The target is a MarR family DNA-binding transcriptional regulator from Laceyella.

Target sequence: MDDGKIGEHLLRLVQLYRDGLYLYHQTLQCQYKEMGLTMLQAKIIHLLKRDGPQPLGQVSRRLDMPNSSLSEIVDRLEDRGLLCRERDQKDRRVVRVHLSPACLKRLEALEEREVQMLRQMWPHAELDDILLLTEKLSRFVKILSKTIDKGVTVR

Starting minibinder sequence: SKELEELIKEQAKLIEALNNLEEKSIEEIKELIEENKKIFKKLVKLLKKVVKEEGGSDAGGILQFFIFKAAIIAAKILDILEFRLEIKENQ

Predicted starting complex, target first:
Amino acid sequence: MDDGKIGEHLLRLVQLYRDGLYLYHQTLQCQYKEMGLTMLQAKIIHLLKRDGPQPLGQVSRRLDMPNSSLSEIVDRLEDRGLLCRERDQKDRRVVRVHLSPACLKRLEALEEREVQMLRQMWPHAELDDILLLTEKLSRFVKILSKTIDKGVTVR
Amino acid sequence: SKELEELIKEQAKLIEALNNLEEKSIEEIKELIEENKKIFKKLVKLLKKVVKEEGGSDAGGILQFFIFKAAIIAAKILDILEFRLEIKENQ
């Protein structure tokens, strides 16, 4: 295999990834605007949806913001019934946050709506094409997860 | 992959239009919906081509991932546009 040809493809893939990530985030911004959430509020909700319940200090570190500022935002989200706060059972100095059941139900409803919208866009796509895409993506995620777990780095 | 780059650029123009949807007419929103559907059809066509030409290869899998990401963006765009259309038609 020609290494120079591989390098050209990798550069194009980096460019595509960067552009796709930008467009995805722009679209999310529009979607959160329609939901009445600020971008920061949406980031907190997304982080908790993805990673589950966690200490408030961990959220603060991941978002690179002071605990006091984050605590104020969490107060507002808790007042809206979107987040819950509780003290850690093992270490009462630790405050944990998680999505409320109502927030989880709302996020599930949005995901269901997206699936319904995809159905309206995909009337000409064959089921076999969708299943193949799903299988390939799942295998790619498995490969990436194994690479990260082994600590492999590309120089 | 030039084809994907061109589709991403078309998609970017469409996303820019989302920033001022409240100012657009029902007819303009319907036109954006049709434009988004054209992009999605091209993505499906490109996916079939990539699967046929590069099937099980890791490089082909990476291209399929980016095509899939663009398709998800198109689905989100449709969600946004159809929600706004429903609001305007009910005014």

All structures and binding outcomes described here are computed predictions, not measurements.

## Design 1: Gln64→Asp

Gln64→Asp, in binder helix 3, would seem to leave predicted affinity about where it was. Neither version has a reliably modelled binding mode, so contacts cannot explain the indifference to added charge. The starting sequence remains the baseline.

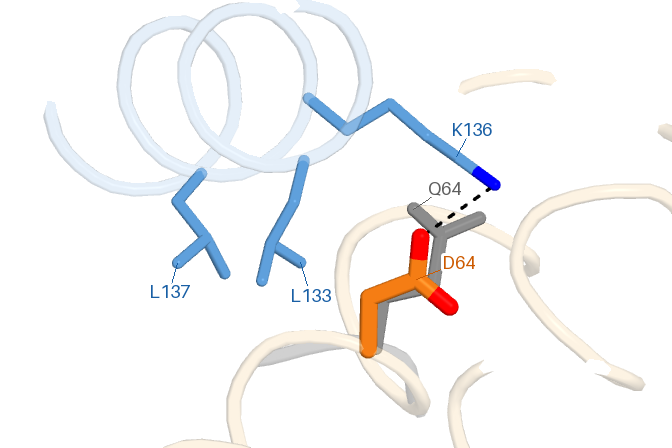
Gln64→Asp with target Leu133, Lys136 and Leu137 (old side chain gray, new orange, target residues blue). Throughout, dashed lines are the polar contacts of just the one model drawn; a bond that most other predictions lack is treated as absent in the text.

## Design 2: Lys48→His, Ile80→Val, Phe83→Asn

Carrying Lys48→His in helix 2 with Ile80→Val and Phe83→Asn in helix 3, the modelled complex appears less stable than the baseline. The latter two reduce hydrophobic surface, but the binder's placement is too uncertain to assign a cause. None is kept.

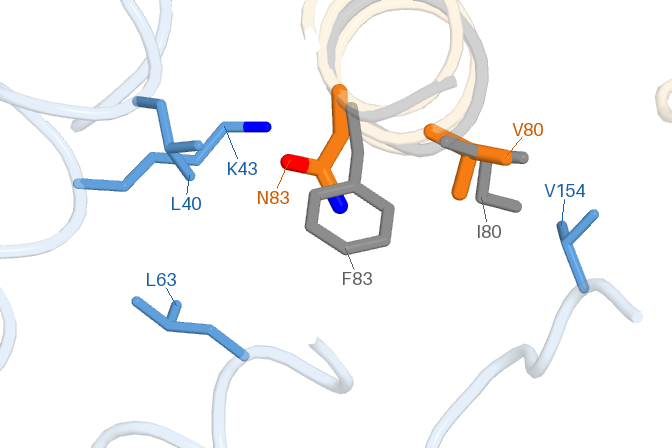
Ile80→Val and Phe83→Asn with target Leu40, Lys43, Leu63 and Val154, the old binder overlaid on the new pose.

## Design 3: Ser1→Ala, Glu5→Lys, Ile73→Tyr

Binding is predicted to be impaired in the variant combining N-terminal Ser1→Ala, Glu5→Lys in helix 1 and Ile73→Tyr in helix 3. Without dependable contacts, the effects of the charge reversal, larger ring and terminal change remain unresolved. The baseline stands.

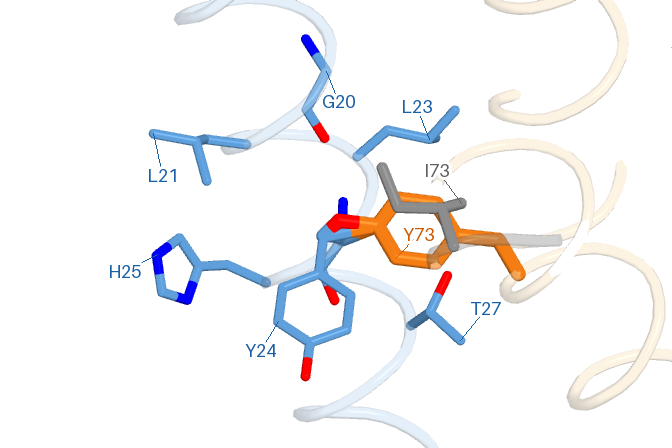
Ile73→Tyr with target Gly20, Leu23, Tyr24 and Thr27.

## Design 4: Ala12→Trp

It would seem that Ala12→Trp, in helix 1, leaves predicted affinity essentially unchanged. The indole adds considerable nonpolar surface, yet no well-defined interface emerges. Alanine is retained.

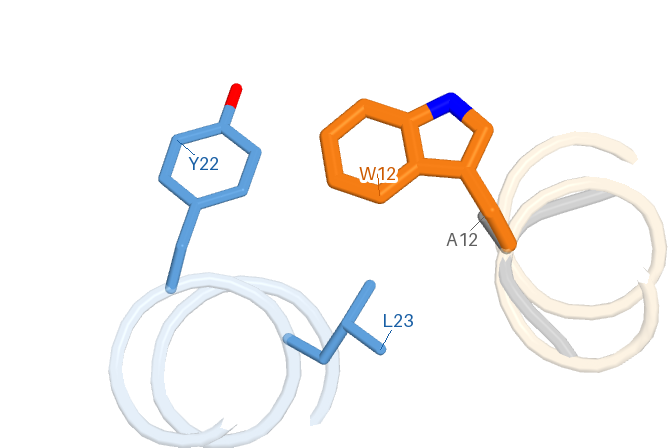
Ala12→Trp with target Tyr22 and Leu23, the old binder overlaid on the new pose.

## Design 5: Phe66→Leu

With Phe66→Leu in helix 3, the computed complex appears more stable than the baseline. The binder now adopts a defined position, with its Leu66 against target Leu16 and Tyr17. A smaller, branched hydrophobe may settle more readily in this sequence background, although there are no trustworthy earlier contacts for comparison. This design becomes the baseline.

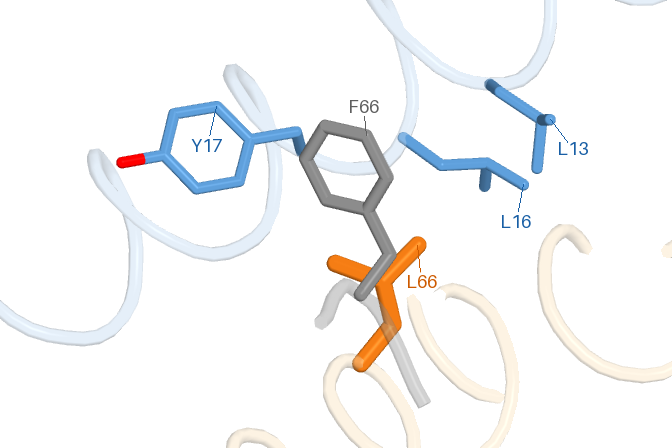
Phe66→Leu with target Leu13, Leu16 and Tyr17.

## Design 6: Ala71→Trp

Predicted binding is impaired in the helix 3 variant Ala71→Trp. Alanine rests against target Met121; tryptophan also reaches target Met117 and Leu118 and hydrogen-bonds to the Met117 backbone. However, binder Ala12, Ile72 and Ile73 lose their respective contacts with target Leu23, Glu114 and Thr27. The bulky ring plausibly wedges the surfaces apart, and it is discarded.

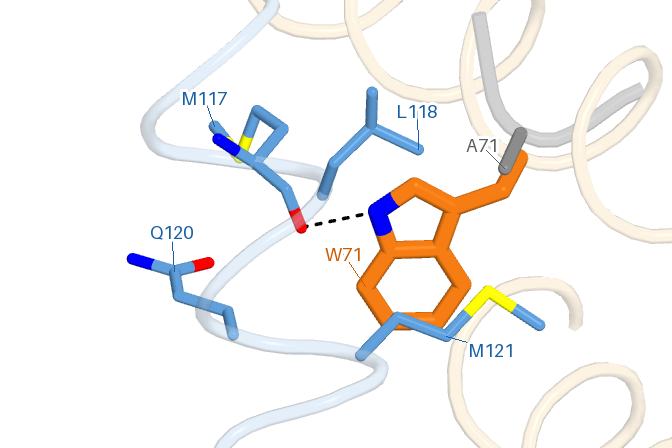
Ala71→Trp with target Met117, Leu118, Gln120 and Met121.

## Design 7: Val44→Gln

Val44→Gln, in helix 2, would seem to raise predicted affinity. Glutamine preserves valine's contact with target Met121, while its longer, polar side chain hydrogen-bonds to the backbone of target Gln120, a likely source of the gain.

Binder Leu43, Leu47 and the Gly55 backbone also engage target Met121, Trp122 and Lys136, respectively, although helix 3 gives up contacts with target Gln31, Glu114 and Leu118. Gln44 joins the baseline.

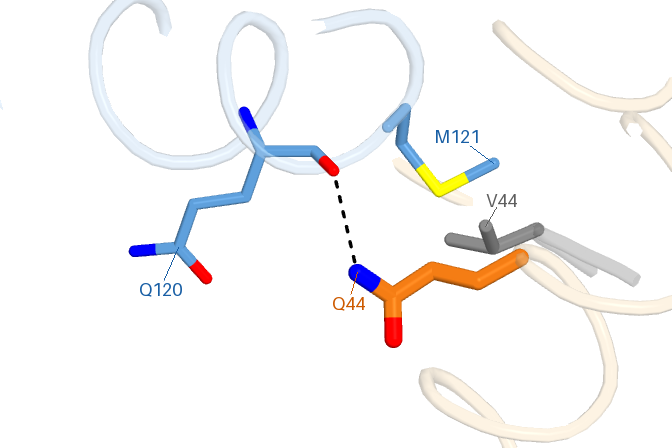
Val44→Gln with target Gln120 and Met121.

## Design 8: Leu43→Thr, Leu63→Ile, Ala75→Gly

Carrying Leu43→Thr in helix 2 with Leu63→Ile and Ala75→Gly in helix 3, the modelled complex appears less stable than the baseline. Binder Thr43 still meets target Met121, but Ile63 only grazes target Leu13, against which leucine packed. Gly75 largely forfeits alanine's contacts with target Glu114 and Met117.

Binder Phe40, Ile72 and Lys76 also lose some packing, though Phe68 gains some. A looser fit and glycine's low helix propensity could both contribute, but no mutation is tested alone. All are dropped.

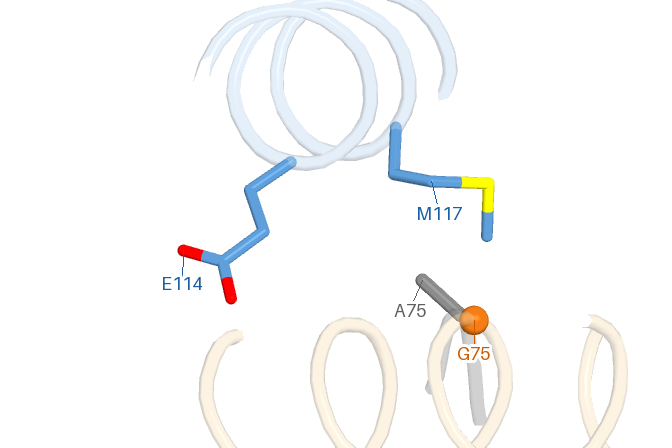
Ala75→Gly with target Glu114 and Met117.

## Design 9: Lys76→Glu, Asp79→Pro, Ile80→Leu

With Lys76→Glu, Asp79→Pro and Ile80→Leu, all in helix 3, predicted binding is severely impaired. In the baseline, binder Lys76 lies along target Tyr24, Thr27 and Leu28, hydrogen-bonds to target Gln31 and forms a salt bridge with target Glu114. Binder Asp79 pairs with target Arg113, and Ile80 contacts target Cys30 and Gln31.

The variant can no longer be placed reliably. Glutamate may repel target Glu114 and proline may disrupt the helix, though the mutations' effects cannot be separated. The baseline stands.

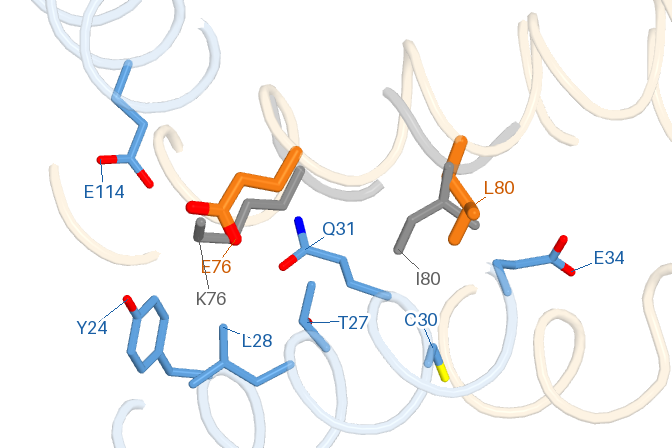
Lys76→Glu and Ile80→Leu with target Tyr24, Thr27, Cys30, Gln31 and Glu114.

## Design 10: Gly61→Ala, Ile67→Ala, Lys69→Met

It would seem that Gly61→Ala, Ile67→Ala and Lys69→Met, all in helix 3, leave predicted affinity higher. Binder Ala61 packs against target Lys136, which glycine only brushed, while position 67 stays marginal to target Met121. Binder Met69 keeps lysine's contact with target Gly20 and adds target Tyr17.

Binder Asp58 gains a salt bridge to target Lys136 as backbone hydrogen bonds to that lysine disappear. At target Arg113, packing by binder Leu78 replaces the Asp79 salt bridge. A steadier helix and an uncharged side chain at 69 may both help, but credit belongs to the set, which becomes the baseline.

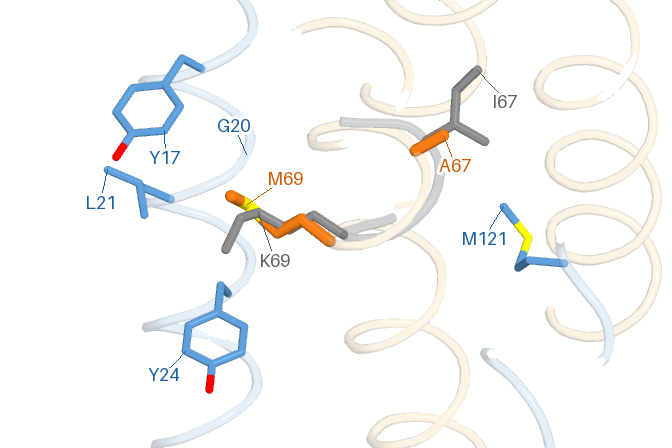
Lys69→Met and Ile67→Ala with target Tyr17, Gly20, Leu21, Tyr24 and Met121.

## Design 11: Leu47→Asp, Phe83→His

Carrying Leu47→Asp in helix 2 and Phe83→His in helix 3, the computed complex appears more stable than the baseline. Position 47 keeps its contact with target Met121 but releases target Trp122, which binder Gln64 now meets instead of target Leu133. Binder His83 preserves packing against target Glu34 and adds a hydrogen bond that phenylalanine's ring cannot make. Either change could account for the gain, and both are carried forward.

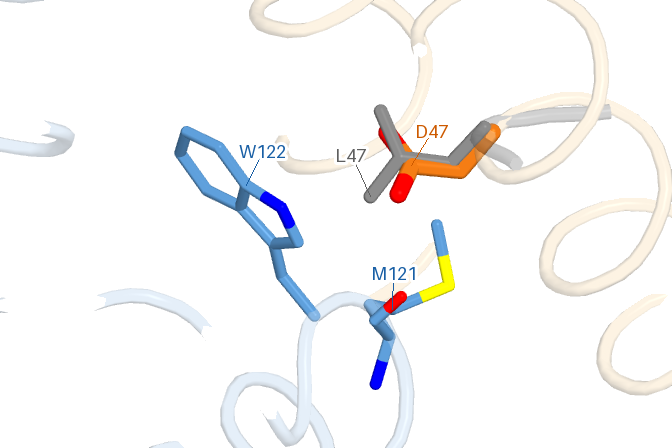
Leu47→Asp with target Met121 and Trp122.

## Design 12: Leu21→Met

In predicted binding, the Leu21→Met variant is about unchanged. This binder loop residue only skims target Glu34 as leucine and has no consistent partner as methionine, suggesting a peripheral role. Binder Lys76 loses its packing against target Glu114 at no evident cost. Leucine stays.

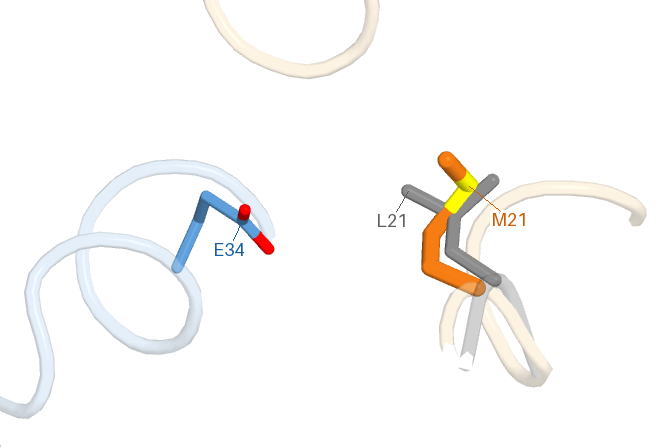
Leu21→Met with target Glu34.

## Design 13: Leu43→Ile, Asp47→Ile

Leu43→Ile and Asp47→Ile, in helix 2, would seem to lower predicted affinity. Both positions still contact target Met121, and binder Ile8 gains target Leu23, so the contacts do not explain the decline. Two β-branched residues a turn apart may suit this helix poorly. Neither is kept.

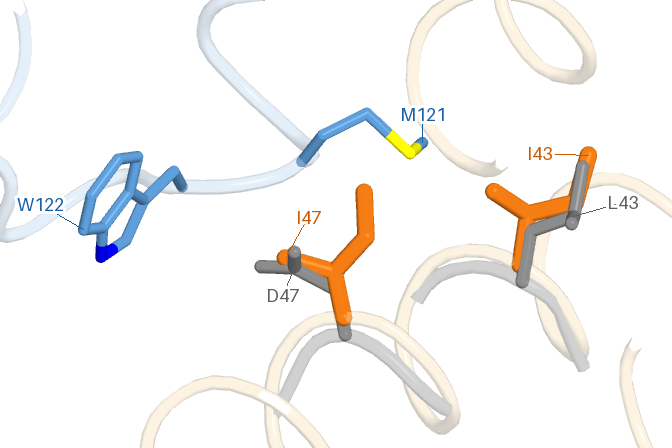
Asp47→Ile and Leu43→Ile with target Met121 and Trp122.

## Design 14: Glu82→Asp

With Glu82→Asp in helix 3, the modelled complex appears far less stable than the baseline. Glutamate forms a salt bridge with target Arg113, whereas the aspartate variant has no dependable binding mode. Charge is conserved, so the shorter side chain probably fails to reach the arginine, although its lower helix propensity may also matter. Glutamate is retained.

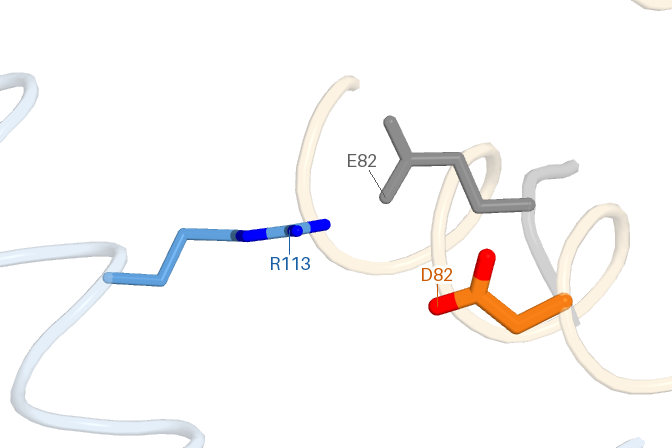
Glu82→Asp with target Arg113, the variant overlaid on the earlier design's pose.

## Design 15: Asp79→Tyr

Binding is predicted to be essentially unchanged by Asp79→Tyr in helix 3. Aspartate hydrogen-bonds to target Gln31 and contacts target Leu110. Tyrosine instead lies against target Gln31, Met35 and Leu110 and hydrogen-bonds to target Arg106. The new interactions may simply offset the lost bond, and the baseline keeps aspartate.

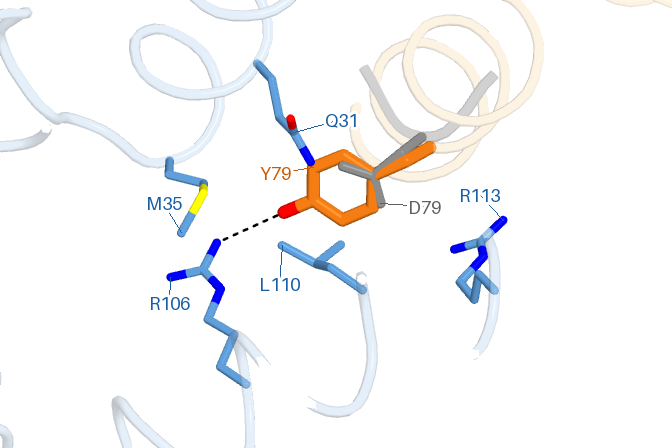
Asp79→Tyr with target Gln31, Met35, Arg106 and Leu110.

## Design 16: Leu66→Phe

It would seem that the helix 3 reversion Leu66→Phe leaves predicted affinity about where it was. Phenylalanine retains target Leu16 and Tyr17 and adds target Phe140, while binder Glu5 loses target Leu16 and binder Asp58 loses its salt bridge to target Arg139. Leucine's earlier advantage thus appears to depend on context, perhaps fading once other interactions hold the binder in place. Leucine stays.

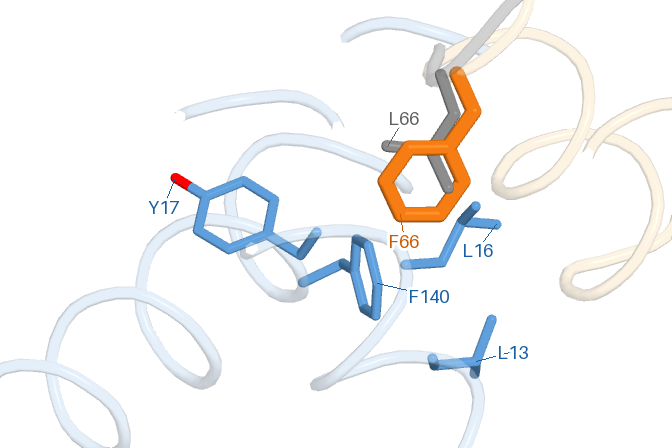
Leu66→Phe with target Leu13, Leu16, Tyr17 and Phe140.

## What the predictions favor

Design 11 is the best overall and is predicted to bind far better than the start, through a confidently modelled interface. It carries Val44→Gln, Leu47→Asp, Gly61→Ala, Phe66→Leu, Ile67→Ala, Lys69→Met and Phe83→His.

Final sequence: SKELEELIKEQAKLIEALNNLEEKSIEEIKELIEENKKIFKKLQKLDKKVVKEEGGSDAGAILQFLAFMAAIIAAKILDILEHRLEIKENQ

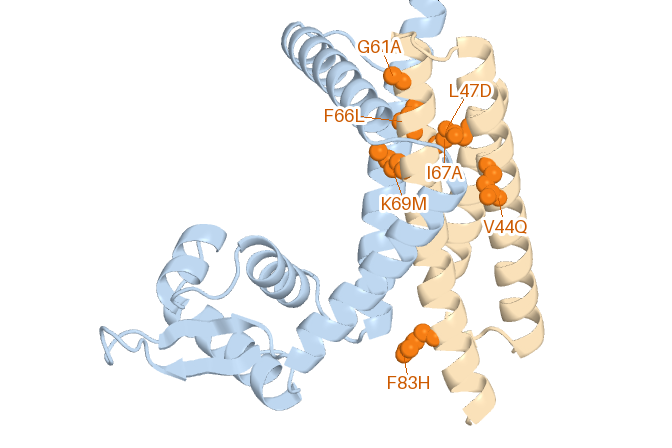
The final complex, with the target pale blue, the binder pale orange and side chains that differ from the start as orange spheres.

The predictions favor a hydrophobic face on binder helix 3. Ile62, Phe65, Leu66 (or phenylalanine), Met69, Ile72 and Ile73 cover the target helix from Leu13 to Thr27. Binder Phe68 and the small Ala71 and Ala75 fit against the target stretch from Glu114 to Trp122. Helix 2 adds packing around target Met121, with glutamine preferred to valine at binder position 44, where it reaches the backbone of target Gln120.

Around this core, the models favor polar side chains of matching charge and sufficient reach: Asp58 for target Lys136 and Arg139, Lys76 for target Gln31 and Glu114, Glu82 for target Arg113, and His83 and Arg84 for target Glu34. Binder positions 21 and 79 tolerate methionine and tyrosine, respectively, without predicted benefit.

The clearest changes to avoid are tryptophan at 71 and shortening Glu82 to aspartate. Glycine at 75, charge reversal at 76, proline at 79 and β-branched residues at 43 and 47 also look unfavorable, although that evidence comes only from combined mutations.